Designing an antibody Fv against peptidyl-prolyl cis-trans isomerase C

The target is peptidyl-prolyl cis-trans isomerase C from Gammaproteobacteria.

Target sequence (residues written without a prefix): MEIRHILLHTPLLVEPIIKNLEEGADFAQLAQEHSACPSAKDGGKLGNMSEQDFPAEIKEALESAPLGTVVGPIETHHGIHILRKDNRS

Starting Fv (heavy chain H: and light chain L:, each numbered sequentially): VH: EVQLVQSGAEVKKPGESLKISCKGSGYTFTGYYVGWVRQMPGKGLEWMGDIFSLFELIYYSEKFKVQVTISADKSISTAYLQWSSLKASDTAMYYCARDKAFPPPVIDYWGQGTLVTVSS VL: DIVMTQTPLSLSVTPGQPASISCRSSQSVVNLKGKTLLHWYLQKPGQSPQLLIYEVSNRYEGVPDRFSGSGSGTDFTLKISRVEAEDVGVYYCMQLVRSPITFGQGTKVEIK

A model of the two together, with the target as the first chain:
């Protein structure tokens, strides 16, 4: 399972980005344009991960979310996190 | 049980490099931030920065951004703090600490500290 | 940066008497979900800091009930109802709402 990630430093972008994603916008392009995470250069791809590597709150939400469903927003002191499960490419 | 074990005390000269470590055990290392906190002799606590190794996210306090490098090796559950060129003013106690990034955000466990002494 | 200001910076207390420490933040320490991320730590002599109170008023596990936290907005207080010898050390408030994470200057509590 592949997981993509966007990190935002401003809450002002959260609603527009989530709306665009729900309307079918390209997650990889939005990550490249807006994400502050190093994964932005790879379209938000986090690489190979075990389910066991995730914090409990994220792990549970990802387990219950359908493919292509946005998980978040999730706030930390680094910013606001948006995740999505994708098919392997 | 949750533990953060830091590398031992260091005595260095100005201009030398140094890399100190913080090994976490008893928890899922990638699920938490590891922060670094400096305490100069007789002074208070100063947050230097942290790392969330799952996303490879690193944040530096502006005061320390040029002075240190924060890194981690998630395969051995270890975070690092490193200097390329130490100064006498780097003499301090350095703590690592676990930050529970997701609710409730809190620093709940601390390492025992690494004393770094830099003198000519 | 959110500046955390503690008063007093030093406190000398007769055993069994109360102590009160004030912490003020220069900005709101409330996150987007309405949680107030203001925490209190104790550093006993020669030891690492330890968590006492999280989110203003919640005692961490194992912390005696003589410790209590209160406050709202930008004004917060830690109280010790009856100071004991084991309570000696430096108390810090800290905000975790926004990087850089910042501590107050510390309040040294001594027994007189």
């Amino acid at each position: 399972m592949e997981i993509r990630h966007i990190l935002l430093h401003t809450p002002l972008l959260v609603e527009p980005i989530i709306k665009n994603l729900e309307e079918g916008a390209d997650f990889a392009q939005l990550a490249q344009e807006h994400s502050a995470c190093p994964s932005a250069k790879d379209g938000g791809k986090l690489g190979n991960m075990s389910e066991q590597d995730f914090p409990a709150e994220i792990k549970e939400a990802l387990e219950s979310a359908p493919l292509g469903t946005v998980v978040g927003p999730i706030e930390t002191h680094h910013g606001i996190h948006i995740l999505r499960k994708d098919n392997r490419s | 049980e949750v533990q953060l074990v830091q590398s031992g005390a260091e005595v260095k000269k100005p201009g030398e490099s140094l890399k100190i470590s913080c090994k976490g055990s008893g928890y899922t290392f990638t699920g938490y931030y590891v922060g670094w906190v400096r305490q100069m002799p007789g002074k208070g606590l100063e947050w230097m920065g942290d790392i969330f190794s799952l996303f490879e996210l690193i944040y530096y306090s502006e005061k320390f951004k040029v002075q240190v490098t924060i890194s981690a090796d998630k395969s051995i559950s270890t975070a690092y703090l490193q200097w390329s060129s130490l100064k006498a003013s780097d003499t301090a106690m350095y703590y690592c600490a676990r930050d529970k990034a997701f609710p409730p955000p809190v620093i709940d466990y601390w390492g025992q500290g690494t004393l770094v002494t830099v003198s000519s | 940066d959110i500046v955390m200001t503690q008063t007093p910076l030093s406190l000398s207390v007769t055993p069994g008497q109360p102590a009160s420490i004030s912490c003020r933040s220069s900005q709101s320490v409330v996150n987007l979900k309405g949680k107030t991320l203001l925490h209190w730590y104790l550093q006993k002599p020669g030891q690492s800091p330890q968590l006492l109170i999280y989110e203003v008023s919640n005692r961490y596990e194992g912390v005696p009930d003589r410790f209590s936290g209160s406050g709202s907005g930008t004004d917060f207080t830690l109280k010790i109802s009856r100071v004991e010898a084991e309570d000696v050390g430096v108390y810090y408030c800290m905000q975790l709402v926004r990087s850089p994470i910042t501590f107050g200057q510390g309040t040294k509590v001594e027994i007189k």

All structures and changes in binding here are computer predictions, not laboratory measurements.

What happens with H:P103→F in CDR-H3 and L:K33→Q in CDR-L1, where the proline only grazes the target's E57 and the lysine its E75?

Prediction: The mutant is expected to be a stronger binder and becomes the parent, the design on which further substitutions are made. H:F103 lies against E57, I58 and I74, while L:Q33 still only grazes E75. The ring probably helps by covering hydrophobic surface, though neither substitution is tested alone.

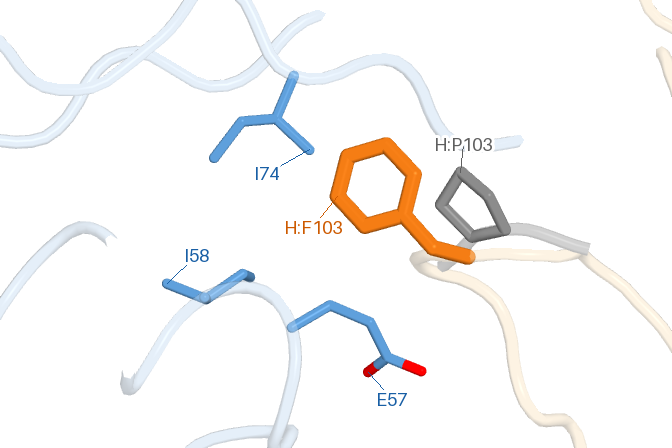
H:P103→F beside E57, I58 and I74, with the old side chain gray, the new one orange and target residues blue. These views use one predicted model apiece and draw its polar contacts as dashes; only those that persist from model to model count as bonds in the text.

In CDR-H1, H:Y33 hydrogen-bonds to H78. In CDR-H2, H:L57 touches L7 and H:Y59 touches H78, while L:L32 in CDR-L1 meets P11, E75 and I80. What comes of combining H:Y33→F, H:L57→S, H:Y59→S and L:L32→Y?

Prediction: Predicted binding is improved, and all four are carried forward. H:F33 rests on T76, H77 and H78, H:S57 hydrogen-bonds to H78, and H:S59 still touches it. L:Y32 covers P11 and I80 and keeps the bond from its backbone to E75. The serine at H:57 may replace the lost tyrosine hydroxyl as a partner for H78, but the credit cannot be divided.

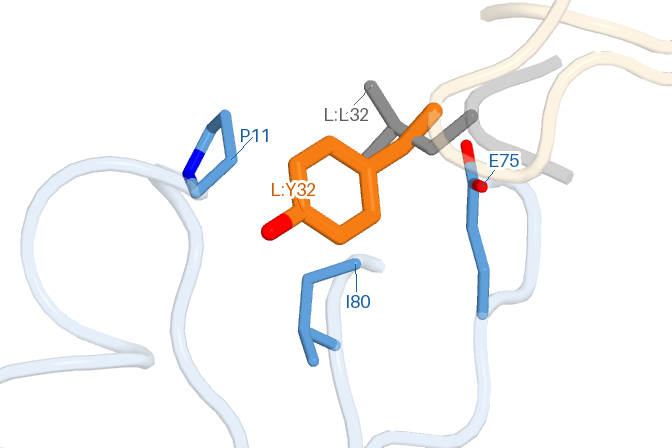
L:L32→Y beside target residues P11, E75 and I80.

With H:F33 against T76, H77 and H78, and L:Y32 against P11 and I80, what do the reversions H:F33→Y and L:Y32→L do?

Prediction: This mutant comes out behind, and the parent stays. The restored tyrosine hydrogen-bonds to T76, but L:L32 engages only E75, and neighbouring L:Q33 loses its hold on that glutamate. The weakened light-chain contacts may outweigh the new bond, although either reversion could be responsible.

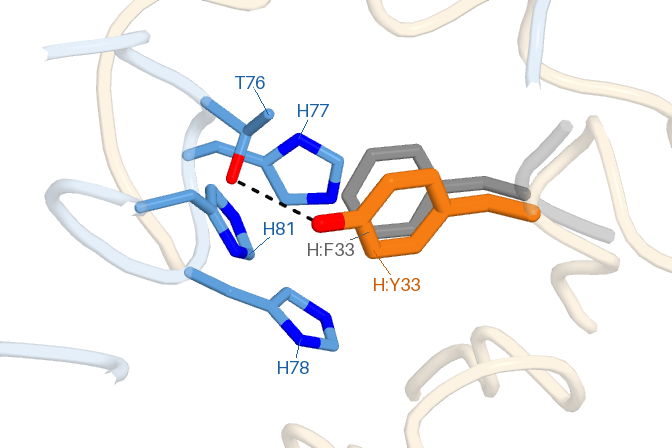
H:F33→Y beside target residues T76, H77, H78 and H81.

H:F52 in CDR-H2 only brushes H78. How does H:F52→I fare?

Prediction: It is more likely to bind, by the model, and becomes the parent. The isoleucine has no lasting contact with the target, and H:F55 loses touch with L83, so the contacts do not explain the gain.

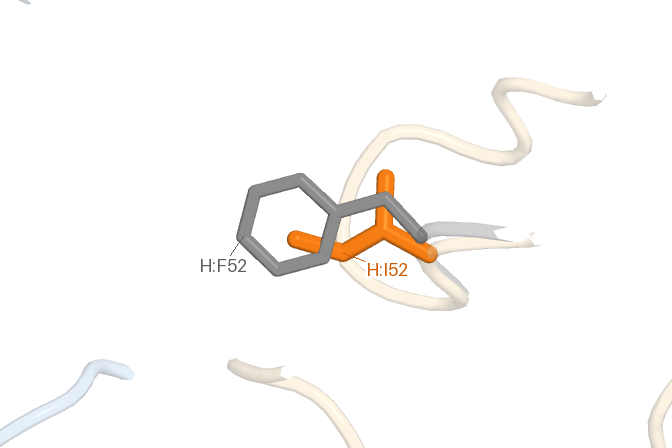
H:F52→I, with no target residue near enough to be drawn.

In CDR-H2, H:D50 hydrogen-bonds to H77 and H78, H:L54 lies on M49, D53 and F54, and H:F55 sits among H5, L46, F54 and H81. H:A101 in CDR-H3 skims E75 and T76. What follows from H:D50→I, H:L54→H, H:F55→Y and H:A101→L?

Prediction: Predicted binding is greatly reduced, and the parent is kept. The model cannot place this mutant reliably, so its contacts are unknown. Plausibly, it suffers from losing the histidines' carboxylate partner while two hydrophobic contact residues become more polar.

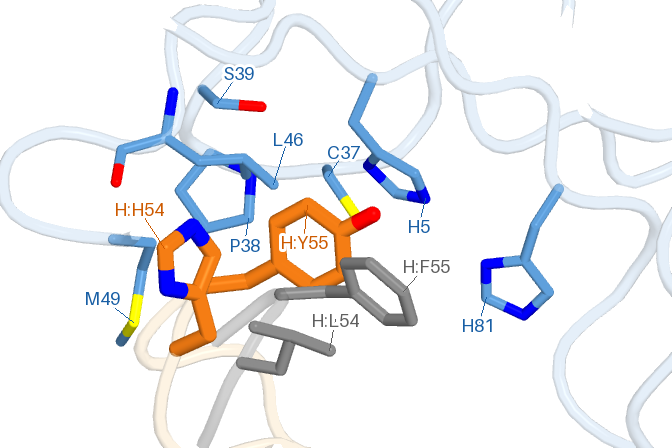
H:F55→Y and H:L54→H laid onto the parent's pose, near target residues including H5, L46, M49 and H81.

H:F102 in CDR-H3 spans P55, I58, I74 and T76, and L:L96 in CDR-L3 leans on H77. What is the effect of H:F102→L with L:L96→K?

Prediction: The mutant is about level with the parent and is not adopted. The smaller leucine retains I58 and I74, and the lysine hydrogen-bonds to H77. New polar contacts, including backbone bonds to D53 and H77, may offset the lost packing.

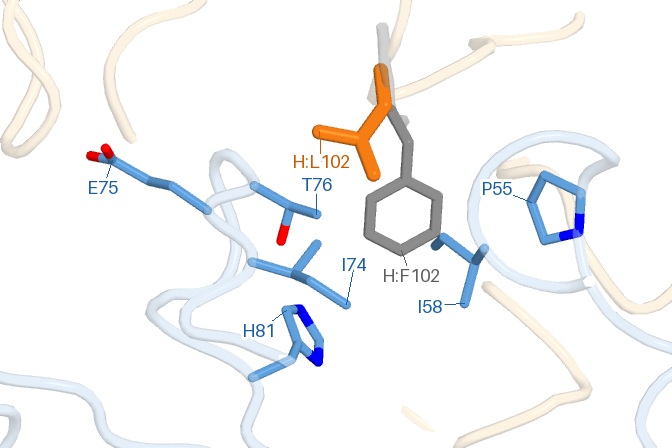
H:F102→L among target residues P55, I58, I74, E75, T76 and H81.

H:G31 in CDR-H1 scarcely reaches D53 and P55, and H:A101 is similarly marginal at E75 and T76. What about H:G31→N with H:A101→M?

Prediction: Predicted binding is essentially unchanged, so the parent stays. Both new side chains reach P55, and the methionine also meets T76. However, H:T28 and H:T30 let go of D53, suggesting an even trade.

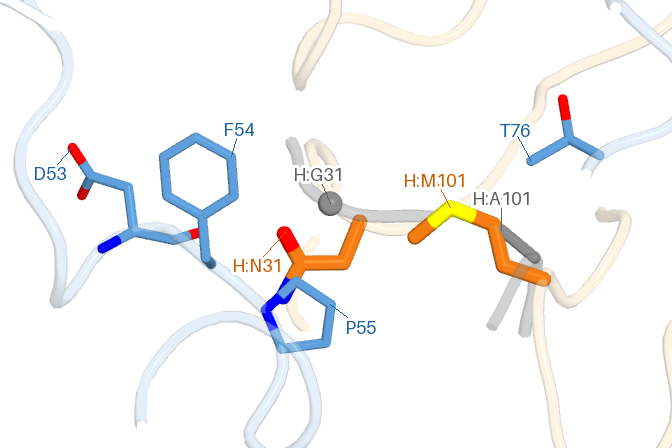
H:G31→N and H:A101→M beside target residues D53, F54, P55 and T76.

What does H:A101→M do alone, replacing that same alanine near E75 and T76?

Prediction: Again the mutant roughly ties and is set aside. The methionine contacts I58 and T76, while H:F102 gives up P55 and T76. The two neighbours seem to compete for one surface.

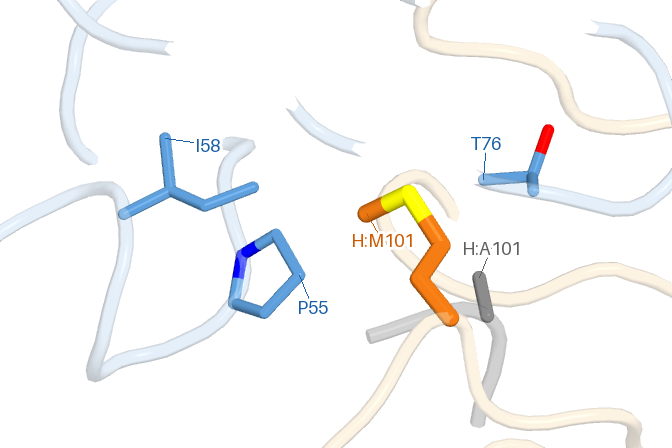
H:A101→M beside target residues P55, I58 and T76.

H:S59 rests against H78. What happens when H:S59→G removes its side chain?

Prediction: The mutant is about as likely to bind, by the model, and the serine is retained. Glycine hardly reaches H78, which suggests that this contact contributes little.

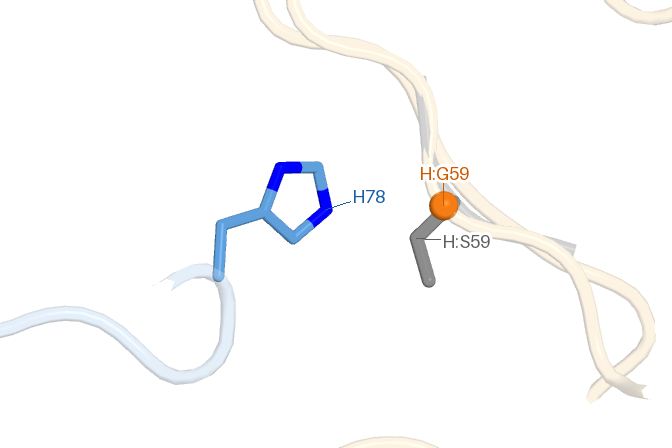
H:S59→G beside target residue H78.

H:G31 skims D53 and P55, H:F33 covers T76 through H78, H:D50 bonds to both histidines, and L:V97 in CDR-L3 brushes H77. Where do H:G31→P, H:F33→L, H:D50→G and L:V97→Y lead?

Prediction: The mutant falls far behind and is dropped, with no dependable bound arrangement to inspect. Like the earlier large setback, it removes H:D50. That points to the aspartate as an anchor, though three other substitutions accompany its loss each time.

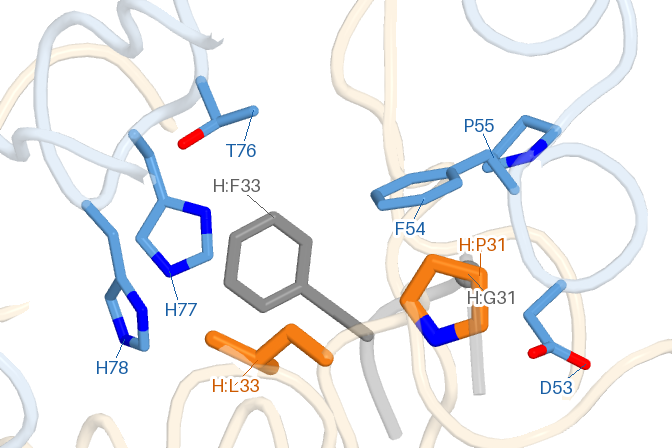
H:F33→L and H:G31→P with target residues D53, F54, P55, T76, H77 and H78.

H:G31 lies at the edge of D53 and P55, and H:E56 in CDR-H2 at the edge of P38. H:F103 presses on E57 and I58, and L:Q33 hydrogen-bonds to the P73 backbone and, through its own backbone, to E75. How do H:G31→S, H:E56→G, H:F103→G and L:Q33→K fare together?

Prediction: A weaker binder is expected, so the parent stands. H:S31 bonds to the D53 backbone and the H:G103 backbone bonds to E57, but the ring's packing is gone and L:K33 has no stable contact. Removing both side chains introduced by the first mutant is a likely cause.

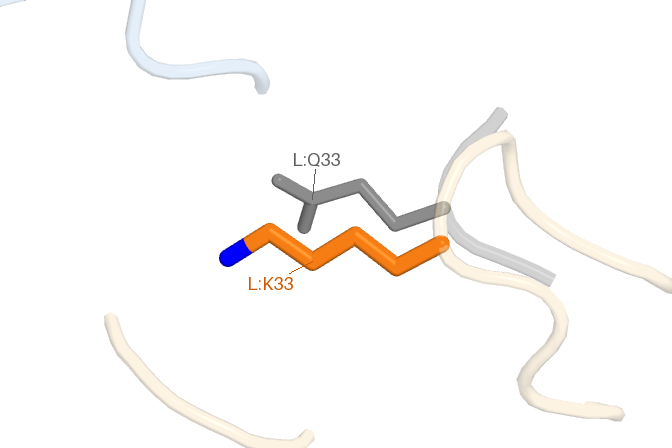
L:Q33→K, with the parent laid onto the mutant's pose and no target residue near enough to be drawn.

H:A101 lightly touches E75 and T76, while H:V106, also in CDR-H3, has no consistent target contact. What if H:A101→M is paired with H:V106→T?

Prediction: There is no clear change in predicted binding, and neither is kept. The methionine reaches P55, I58 and T76, again apparently at the expense of H:F102. The threonine does not engage the target.

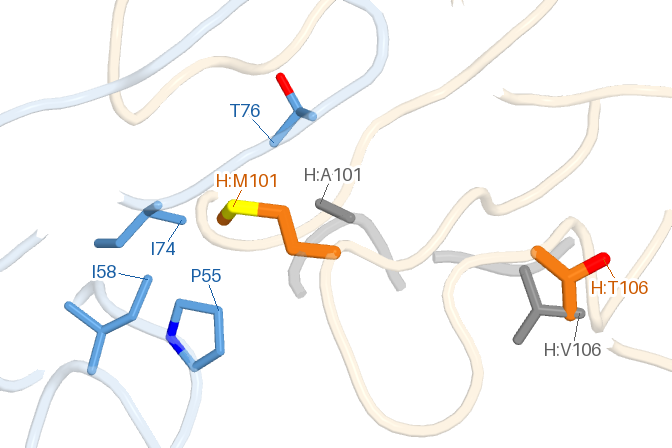
H:A101→M and H:V106→T with target residues P55, I58, I74 and T76.

L:N31 in CDR-L1 lies against E75 and hydrogen-bonds to it. What does L:N31→I bring?

Prediction: The mutant is less likely to bind, by the model, and the asparagine stays. Isoleucine still touches E75, but its side chain cannot donate a hydrogen bond. The L:Q33 backbone bond to E75 and the L:Y32 contact with I80 also vanish, so the asparagine probably helps position the loop.

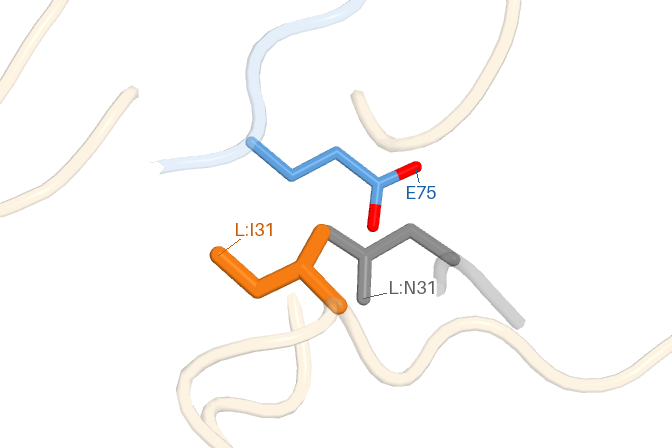
L:N31→I beside target residue E75.

L:R98 in CDR-L3 makes only glancing contact with H77. How does L:R98→H compare?

Prediction: It comes out about even and is not carried forward. The new histidine has no persistent contact, and L:S99 loses its bond to the H77 backbone. Neither interaction appears essential.

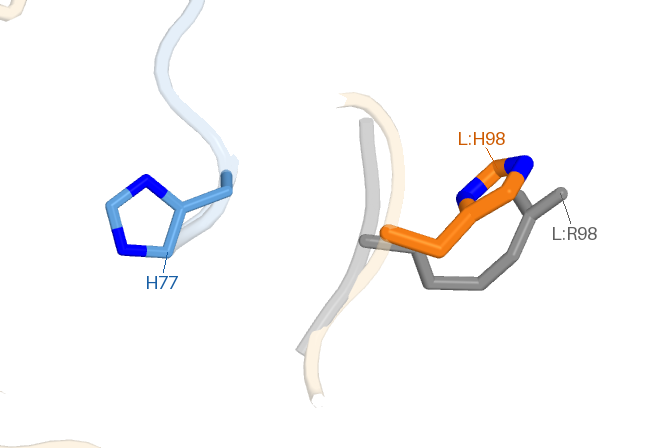
L:R98→H near target residue H77.

H:T30 in CDR-H1 hydrogen-bonds to the D53 backbone. What results from H:T30→A?

Prediction: Predicted binding holds about steady, and the parent remains. Alanine loses the bond, while H:E56 gains contact with P38. The bond may be worth little, or the new contact may compensate.

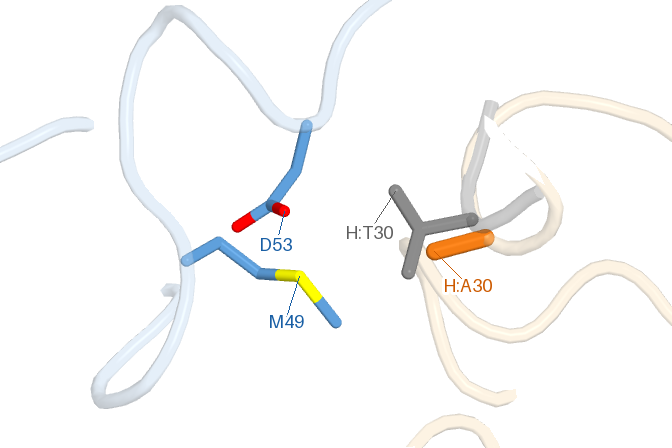
H:T30→A near target residues M49 and D53.

H:L54 nestles against M49, D53 and F54. What happens with H:L54→Y?

Prediction: Predicted binding is reduced, so the leucine is kept. Tyrosine retains those partners and adds P55, but H:F55 trades L46 for L83, and the bonds from L:N31 to E75 and L:Q33 to P73 disappear. The bulkier ring may shift the Fv enough to disturb the light chain's contacts.

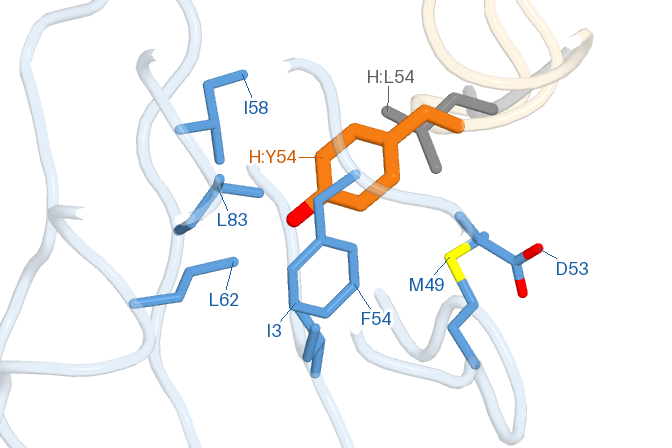
H:L54→Y among target residues including M49, D53, F54, I58 and L83.

H:F33 lies along T76 through H78, H:S57 bonds to H78, L:Y32 covers P11 and I80, and L:Q33 holds P73 and E75. What do H:F33→Y, H:S57→A, L:Y32→L and L:Q33→K do together?

Prediction: This mutant is expected to be a weaker binder and is discarded. H:Y33 bonds to T76, but alanine cannot keep the serine's bond to H78. L:L32 misses P11 and I80, L:K33 only grazes E75, and L:N31 loses its bond there. A looser CDR-L1 fits the earlier reversions, though no single cause is isolated.

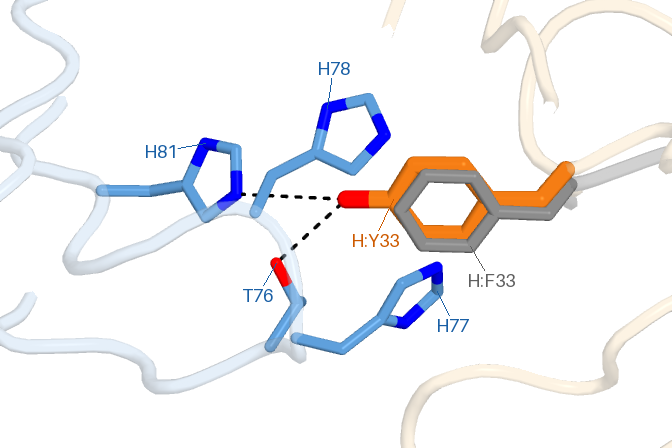
H:F33→Y with target residues T76, H77, H78 and H81.

The best design overall is the parent carrying H:Y33→F, H:F52→I, H:L57→S, H:Y59→S, H:P103→F, L:L32→Y and L:K33→Q. It comes out far ahead of the start in the prediction, and its interface is modelled with moderate confidence.

Final sequence: VH: EVQLVQSGAEVKKPGESLKISCKGSGYTFTGYFVGWVRQMPGKGLEWMGDIISLFESISYSEKFKVQVTISADKSISTAYLQWSSLKASDTAMYYCARDKAFFPPVIDYWGQGTLVTVSS VL: DIVMTQTPLSLSVTPGQPASISCRSSQSVVNYQGKTLLHWYLQKPGQSPQLLIYEVSNRYEGVPDRFSGSGSGTDFTLKISRVEAEDVGVYYCMQLVRSPITFGQGTKVEIK

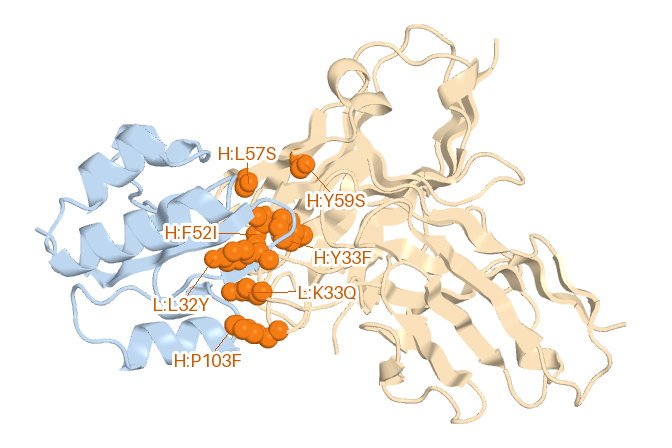
The final complex, with the target pale blue, the binder pale orange and side chains that differ from the start as orange spheres.

Against this target, the predictions favor surrounding the H77–H78 loop with both polar and nonpolar partners: a carboxylate at H:50, a small hydroxyl at H:57 and phenylalanine at H:33. Around E75 they favor neutral hydrogen-bonding side chains, asparagine at L:31 and glutamine at L:33, with tyrosine at L:32 reaching P11 and I80.

For the hydrophobic surfaces, they favor leucine at H:54 against M49 and F54, phenylalanine at H:55 near L46 and H81, and nonpolar side chains at H:102 and H:103 over I58. Isoleucine is preferred to phenylalanine at H:52, for reasons the contacts leave open.

The predictions argue directly against tyrosine at H:54 and isoleucine at L:31. On the evidence of combined substitutions only, they also discourage removing H:D50, stripping the ring from H:103 or restoring lysine at L:33. Methionine at H:101 offers no predicted gain, apparently because it adds contacts only as others are lost.